The target is acyl-CoA thioester hydrolase from Pseudomonas.

Target sequence: MPRHDPIHLLQSSYAFVASVATRYGDLDPQAHINNVAVASIYEEGRSQFLHWLVENAEQTLEPPNRMIAQVTINYISQLYYPSMLTVAASILQIGRSSYRIGQAIFQDGQCCGLCETVVVHSDRQRNMEISASWRKTLLKAAMQH

Starting binder: SYYGFFKDGAFDAAEFKRKLQAKADKKNGIFTVKDKDGNDVTVKVTLKGNTLTILIVDAQPYVDELNQ

A model of the two together, with the target as the first chain:
């Protein structure tokens, strides 16, 4: 069952925003951005978010190896070309070896979709505990209530 | 590792789309896909209404630790 708290639909709830342009080549035959390309838009925004976290840490961090355990995408409304999308991101939960990133796509001021990503802090096949420095950095990007 | 498939391959959008099209042929939504290194990765895909969930099956314990 999908859950989206009303605050997830508000851009102001998120710690970070990225601008991502839609691409002509991503259109489906109905002239909407196809559902696979939507996942790639979230990935671009997520990559920019994680890069931003490293750059804004109180101390220099090396990006750890990160693996995706789960992605959940809620398709709310269609995306169009051309459009400059806002892809918002925050940390929703932090566990011992994994954390959850929440994202939303805004098109013309309207929330058009949500994404949650569980990221594993891992070196190949082994659970790797999130360091104190990384935990502190992730906490600063928690969703605002 | 085979987890790198999603990190580097950015979902491997072409392979992901093909597996979604084959979803109707698999009753439980479990697929084997290749990562960018050619390794098999088992994923579970659930499409309910407008919500798509993709789980790497071996990574379930990491999802579970966030749900406690």
């Amino acid at each position: 069952m999908p859950r989206h708290d009303p605050i997830h639909l508000l851009q102001s709830s998120y710690a970070f925003v990225a601008s991502v342009a839609t691409r002509y080549g991503d259109l489906d035959p109905q002239a909407h951005i196809n559902n696979v390309a939507v996942a790639s838009i979230y990935e671009e925004g997520r990559s920019q978010f994680l890069h931003w976290l490293v750059e804004n840490a109180e101390q220099t961090l090396e990006p750890p190896n990160r693996m995706i355990a789960q992605v959940t995408i809620n398709y709310i409304s269609q995306l169009y070309y051309p459009s400059m999308l806002t892809v918002a991101a925050s940390i929703l939960q932090i566990g011992r070896s994994s954390y959850r990133i929440g994202q939303a796509i805004f098109q013309d001021g309207q929330c058009c979709g949500l994404c949650e990503t569980v990221v594993v802090h891992s070196d190949r096949q082994r659970n790797m505990e999130i360091s104190a420095s990384w935990r502190k950095t992730l906490l600063k990007a928690a969703m605002q209530h | 590792s085979y987890y790198g498939f999603f990190k580097d391959g950015a979902f491997d959008a072409a392979e992901f789309k093909r597996k979604l099209q084959a979803k109707a042929d698999k009753k439980n939504g479990i697929f084997t896909v290749k990562d960018k290194d050619g390794n098999d990765v088992t994923v579970k895909v659930t499409l309910k209404g407008n919500t798509l969930t993709i789980l790497i099956v071996d990574a379930q314990p990491y999802v579970d630790e966030l749900n406690q």

All structures and outcomes here are computed, not measured, with each effect coming from a comparison of predicted interfaces.

The first mutant, K7S/A24I/K26A, is favored by the calculation over the starting binder. The binder's loop residue Lys7 only grazes the target's Glu43, and Ser7 has no stable contact, nor do positions 24 and 26 in its first helix. The binder shifts, bringing its Tyr3, Phe6 and Phe16 against target Ala39, Val36 and Asn35, so the benefit seems indirect. This mutant becomes the template, the best design so far, on which new edits are made.

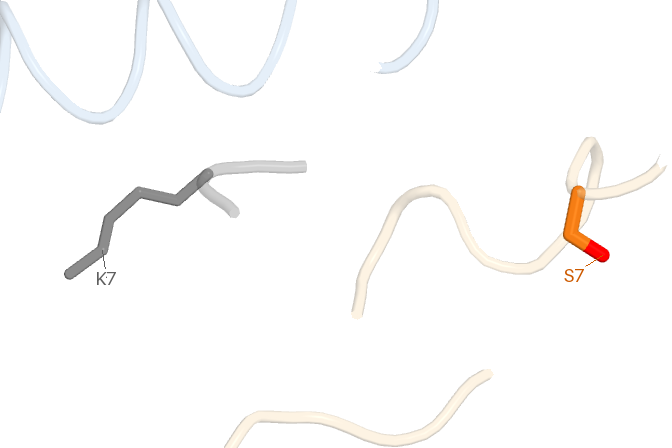
K7S with the old binder laid onto the new pose, old side chain gray and new orange; target residues, blue in other close-ups, are too distant to draw. In every panel, a dashed line is a polar contact in that particular model; only those that persist from model to model count as bonds in the text.

N50W/T53H/E65W is strongly disfavored. In the binder's second helix, Glu65 hydrogen-bonds to the target backbone from Arg96 to Ser98, whereas Trp65 merely rests against Gly95 and Arg96. Binder position 53 loses its hydrogen bond to target Thr72, while Trp50 preserves the contacts with target Tyr75. Lost polar bonds may contribute, but the pose also moves, and no edit can be singled out.

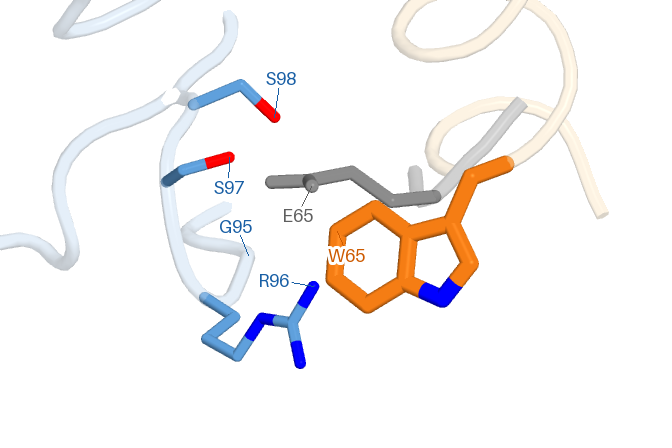
E65W beside target Gly95, Arg96, Ser97 and Ser98.

Y2K/F16W/L52V leaves the score essentially unchanged, so the template stays. In the binder's third strand, Val52 does what leucine did, pairing its backbone with target Ile73 and leaning on Tyr75. Binder Lys2 gains a salt bridge to target Asp108, and Trp16 meets target Ile33 and Tyr75, but packing lost elsewhere may offset these gains.

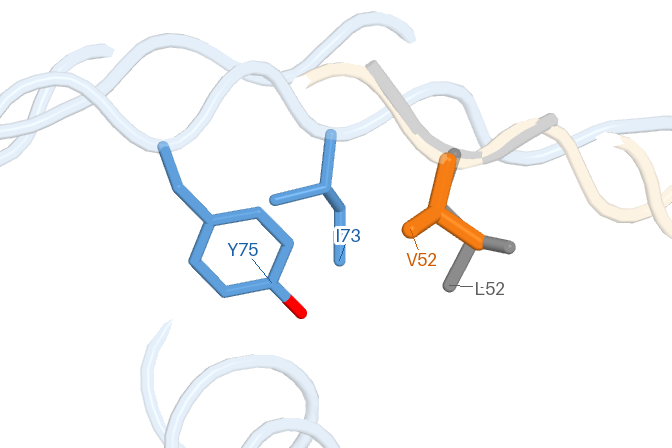
L52V with target Ile73 and Tyr75.

The calculation is also indifferent to F16G/E65G/L66V. The glycines give up packing against target Asn35 and the hydrogen bonds to the target's Arg96 to Ser98 stretch. The binder's smaller Val66 remains hydrophobic and still reaches target Gln93, Tyr99 and Val118. New contacts from binder Lys17 and Leu20 to target Val36 may compensate in the shifted pose.

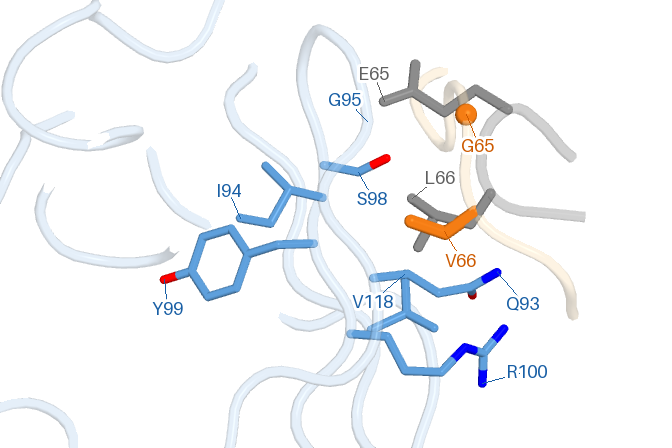
L66V and E65G near target Gln93, Gly95, Ser98, Tyr99 and Val118.

A13I/I54A/L55V is inferior by the score. Binder Ala54 keeps the backbone bond to target Val71, and Ile13 and Val55 even add packing on target Tyr75 and Gln70. However, the binder moves and loses contacts with target Ala69, Ser97 and Met128. Alanine may support the strand less well than a larger hydrophobic residue.

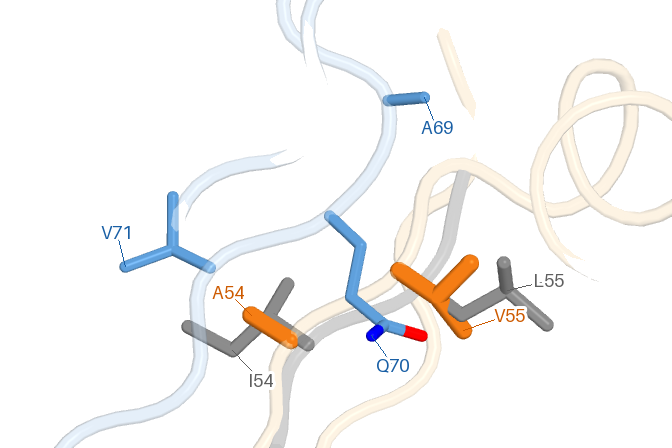
I54A and L55V alongside target Ala69, Gln70 and Val71.

A10S/K23A/I56L is superior by the score. Binder positions 10 and 23 have no lasting target contact before or after, and Leu56 keeps the backbone bond to target Ala69 while dropping isoleucine's packing. The likelier explanation is the new pose, in which binder Phe5 lies against target Ile68 and Val71 and hydrogen-bonds through its backbone to target Glu43. All three edits enter the template.

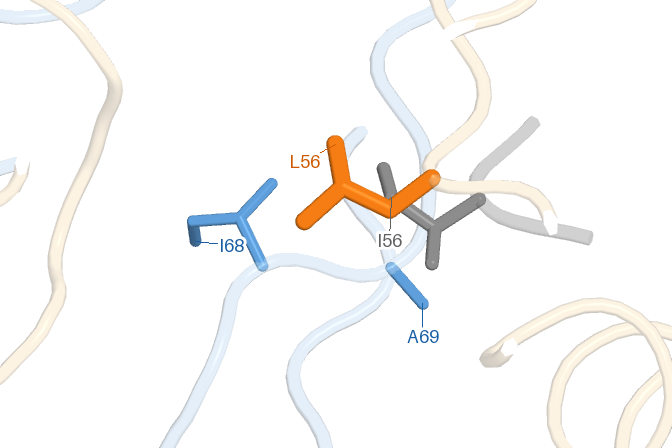
I56L next to target Ile68 and Ala69.

Against this new template, the calculation disfavors Y3F/L52F/E65S. Binder Phe3 still touches target Arg66, and Phe52 retains its contacts with target Ile73 and Tyr75. Serine, however, cannot replace the salt bridge that binder Glu65 now makes with target Arg96. The binder's Asn50 and Thr51 also lose contacts, perhaps disturbed by their bulkier neighbor.

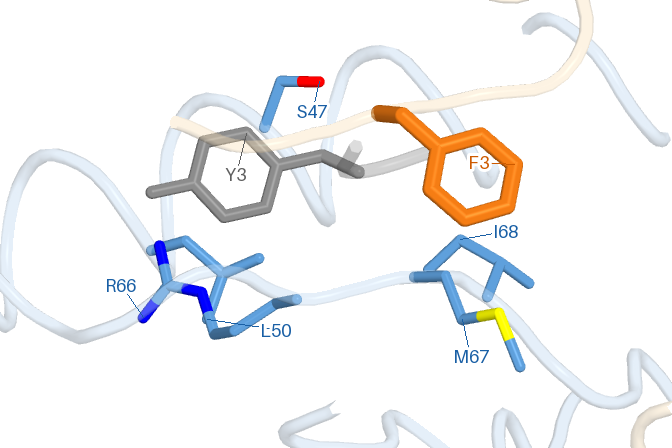
Y3F near target Arg66, Met67 and Ile68.

L20R/L52F/L56A is far inferior to the template by the score. In the binder's first helix, Leu20 covers target Val36, a hydrophobic match that the charged Arg20 abandons. Binder Phe52 no longer sits against target Tyr75, although Ala56 stays paired with target Ala69. The binder also shifts, taking its Phe5 away from target Glu43 and Val71, so several losses probably add up.

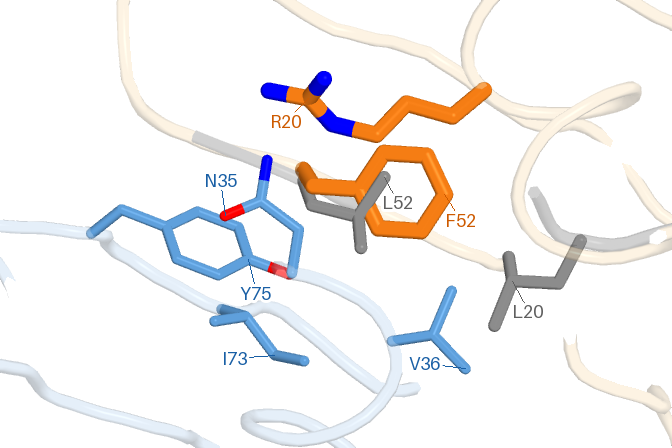
L52F and L20R with target Asn35, Val36, Ile73 and Tyr75.

The mutant S7T/L52F/L55M is disfavored. The template's Ser7 hydrogen-bonds to target Glu43 through both backbone and side chain, while the branched Thr7 only brushes it. Binder Phe52 and Met55 add packing on target Ile73 and Gln70, but the salt bridge to target Arg96 disappears. The extra packing apparently fails to repay the lost polar contacts.

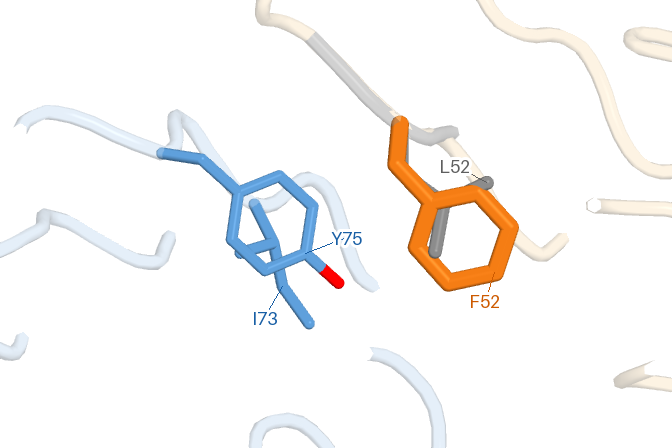
L52F against target Ile73 and Tyr75.

Y2M/Y3L/I54M scores about level with the template and is not kept. Binder Met2 forms backbone bonds with target Arg66 and Ile68, Leu3 lies against target Arg66 and Met67, and the flexible Met54 adds packing on target Val71. In a possible trade-off, binder Ser7 loses its side-chain bond to target Glu43, and Val63 leaves target Val118.

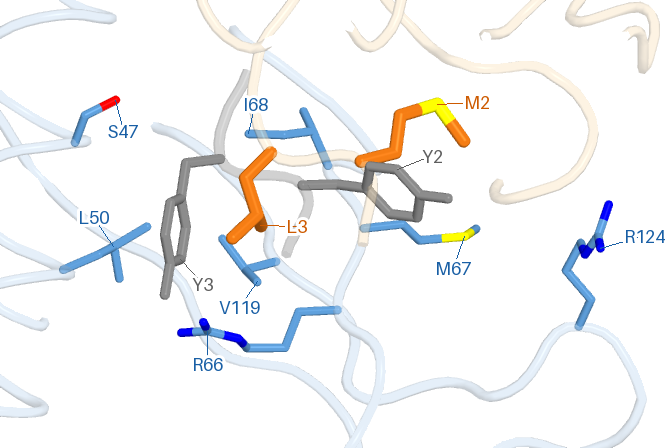
Y3L and Y2M beside target Arg66, Met67 and Ile68.

F6H/A59Y/L66Y comes out inferior by the score. The template's Phe6 lies across Ala39, Ser40 and Glu43 of a target helix, but the more polar His6 moves to target Leu50, and its neighbors lose their bonds to target Glu43. Binder Tyr66 gives up leucine's packing on target Tyr99, Arg100 and Val118. Either loss could outweigh the contact that Tyr59 adds with target Met67.

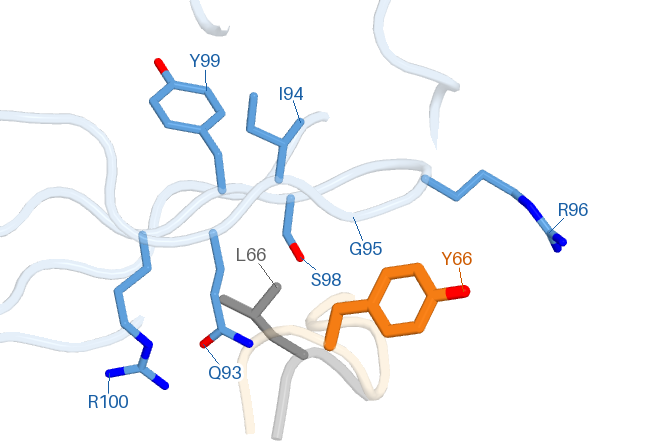
L66Y among target Gln93, Gly95, Tyr99 and Arg100.

The calculation disfavors Y2N/S7P/I30T. Binder Asn2 loses tyrosine's packing on target Arg66 and Met67. Pro7 has neither a backbone NH nor a hydroxyl to offer target Glu43, which may be why binder Phe6 next door also leaves the target helix. Binder position 30 makes no persistent contact either way.

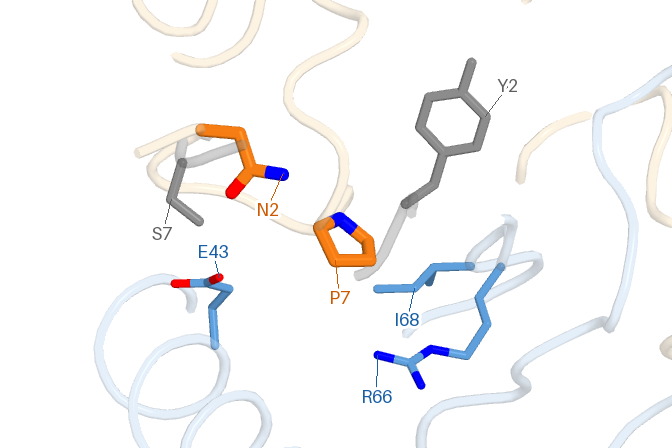
Y2N and S7P near target Glu43, Arg66 and Ile68, with the old binder laid onto the new pose.

By the score, F6R/L55R/L66E is inferior. Binder Arg6 finds no stable partner, and Glu66 keeps the backbone bond to target Gln93 but leaves Tyr99, Arg100 and Val118. Charged side chains seem poor substitutes at these hydrophobic anchors, though their effects cannot be separated. A new hydrogen bond from binder Arg55 to target Gln70 does not rescue the mutant.

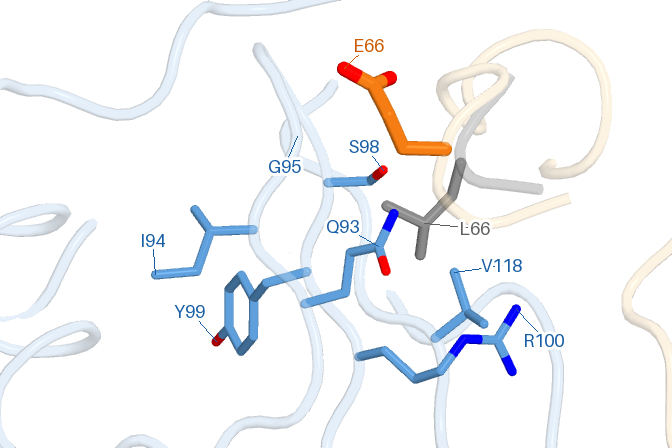
L66E with target Gln93, Tyr99, Arg100 and Val118.

F5W/I54F/N67E is disfavored by the calculation. Binder Trp5 adds a hydrogen bond to the backbone of target Ile68, Phe54 reaches target Ala39 and Val71, and Glu67 turns a hydrogen bond with target Arg100 into a salt bridge. Against that, binder position 5 loses target Val71, and Thr51 its bond to target Asn74. The contacts do not clearly explain this result.

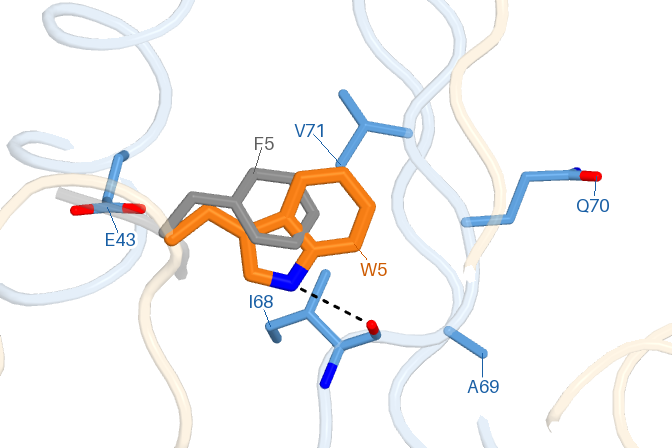
F5W near target Glu43, Ile68 and Val71.

A22K/A26K/P61S makes no appreciable difference to the score. None of these helical binder positions holds a contact with the target before or after, which fits their tolerance of change. The template is retained.

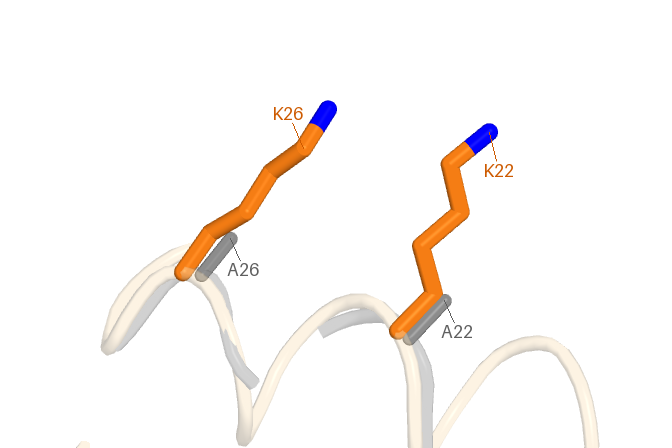
A22K and A26K, with no target residue near enough to draw.

With F6W/N50H/T53Y, the calculation shows no real preference. Binder Trp6 stays on the target helix, reaching Val36 and hydrogen-bonding to Ser40 there, so a large aromatic ring appears to suit this spot. Binder His50 keeps its backbone bond to target Tyr75 but loses the packing, and Tyr53 contacts target Thr72 instead of Gln70. These edits are not carried forward.

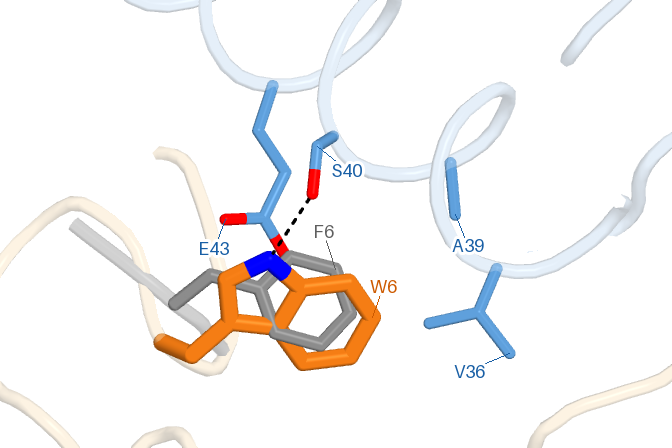
F6W against target Val36, Ala39, Ser40 and Glu43.

K17A/D35P/L52E is heavily disfavored. Binder Ala17 loses lysine's contact with target Val36, and Pro35 removes a salt bridge to target Arg124 while placing a poor strand former in the binder's first strand. Binder Glu52 hydrogen-bonds to target Tyr75, but puts a charge where leucine packed. Any of these could contribute, and the binder's Phe5 and Phe6 lose contacts too.

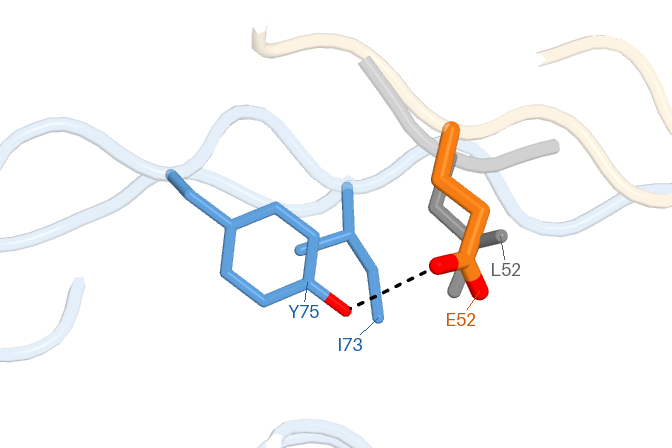
L52E beside target Ile73 and Tyr75.

The best design overall carries K7S/A24I/K26A plus A10S/K23A/I56L. The calculation strongly favors it over the start, and its interface is predicted with confidence.

Final binder: SYYGFFSDGSFDAAEFKRKLQAAIDAKNGIFTVKDKDGNDVTVKVTLKGNTLTILLVDAQPYVDELNQ

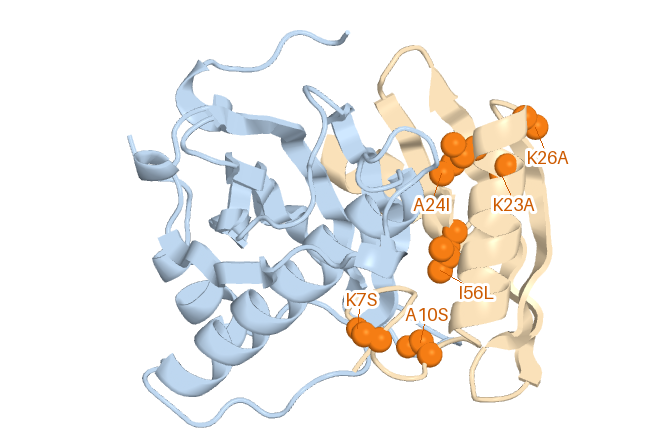
The final complex, with the target pale blue, the binder pale orange and side chains that differ from the start as orange spheres.

The predictions favor a binder that pairs with the target's exposed strand, with binder positions 50, 52, 54 and 56 making backbone bonds to target Tyr75, Ile73, Val71 and Ala69. Medium-sized hydrophobic side chains suit this binder strand: leucine or valine at 52, isoleucine or methionine at 54, and leucine at 56.

Around the strand, they favor binder Phe5 on target Ile68 and Val71, phenylalanine or tryptophan at binder position 6 on the target helix, and Ser7 bonded to target Glu43. The binder's helices supply Leu20 for target Val36 and leucine or valine at 66 for the patch around target Tyr99 and Val118. Binder Asp35 and Glu65 complement target Arg124 and Arg96, although an earlier template tolerates glycine at 65.

Because edits always come in groups, the warnings are tentative. Disfavored binders include those with histidine or arginine at 6, threonine or proline at 7, arginine at 20, proline at 35, phenylalanine or glutamate at 52, alanine or phenylalanine at 54, and tyrosine or glutamate at 66. Extra bulk or a new salt bridge is no guarantee of a gain, and the predictions tend to favor keeping loop, strand and helices seated together.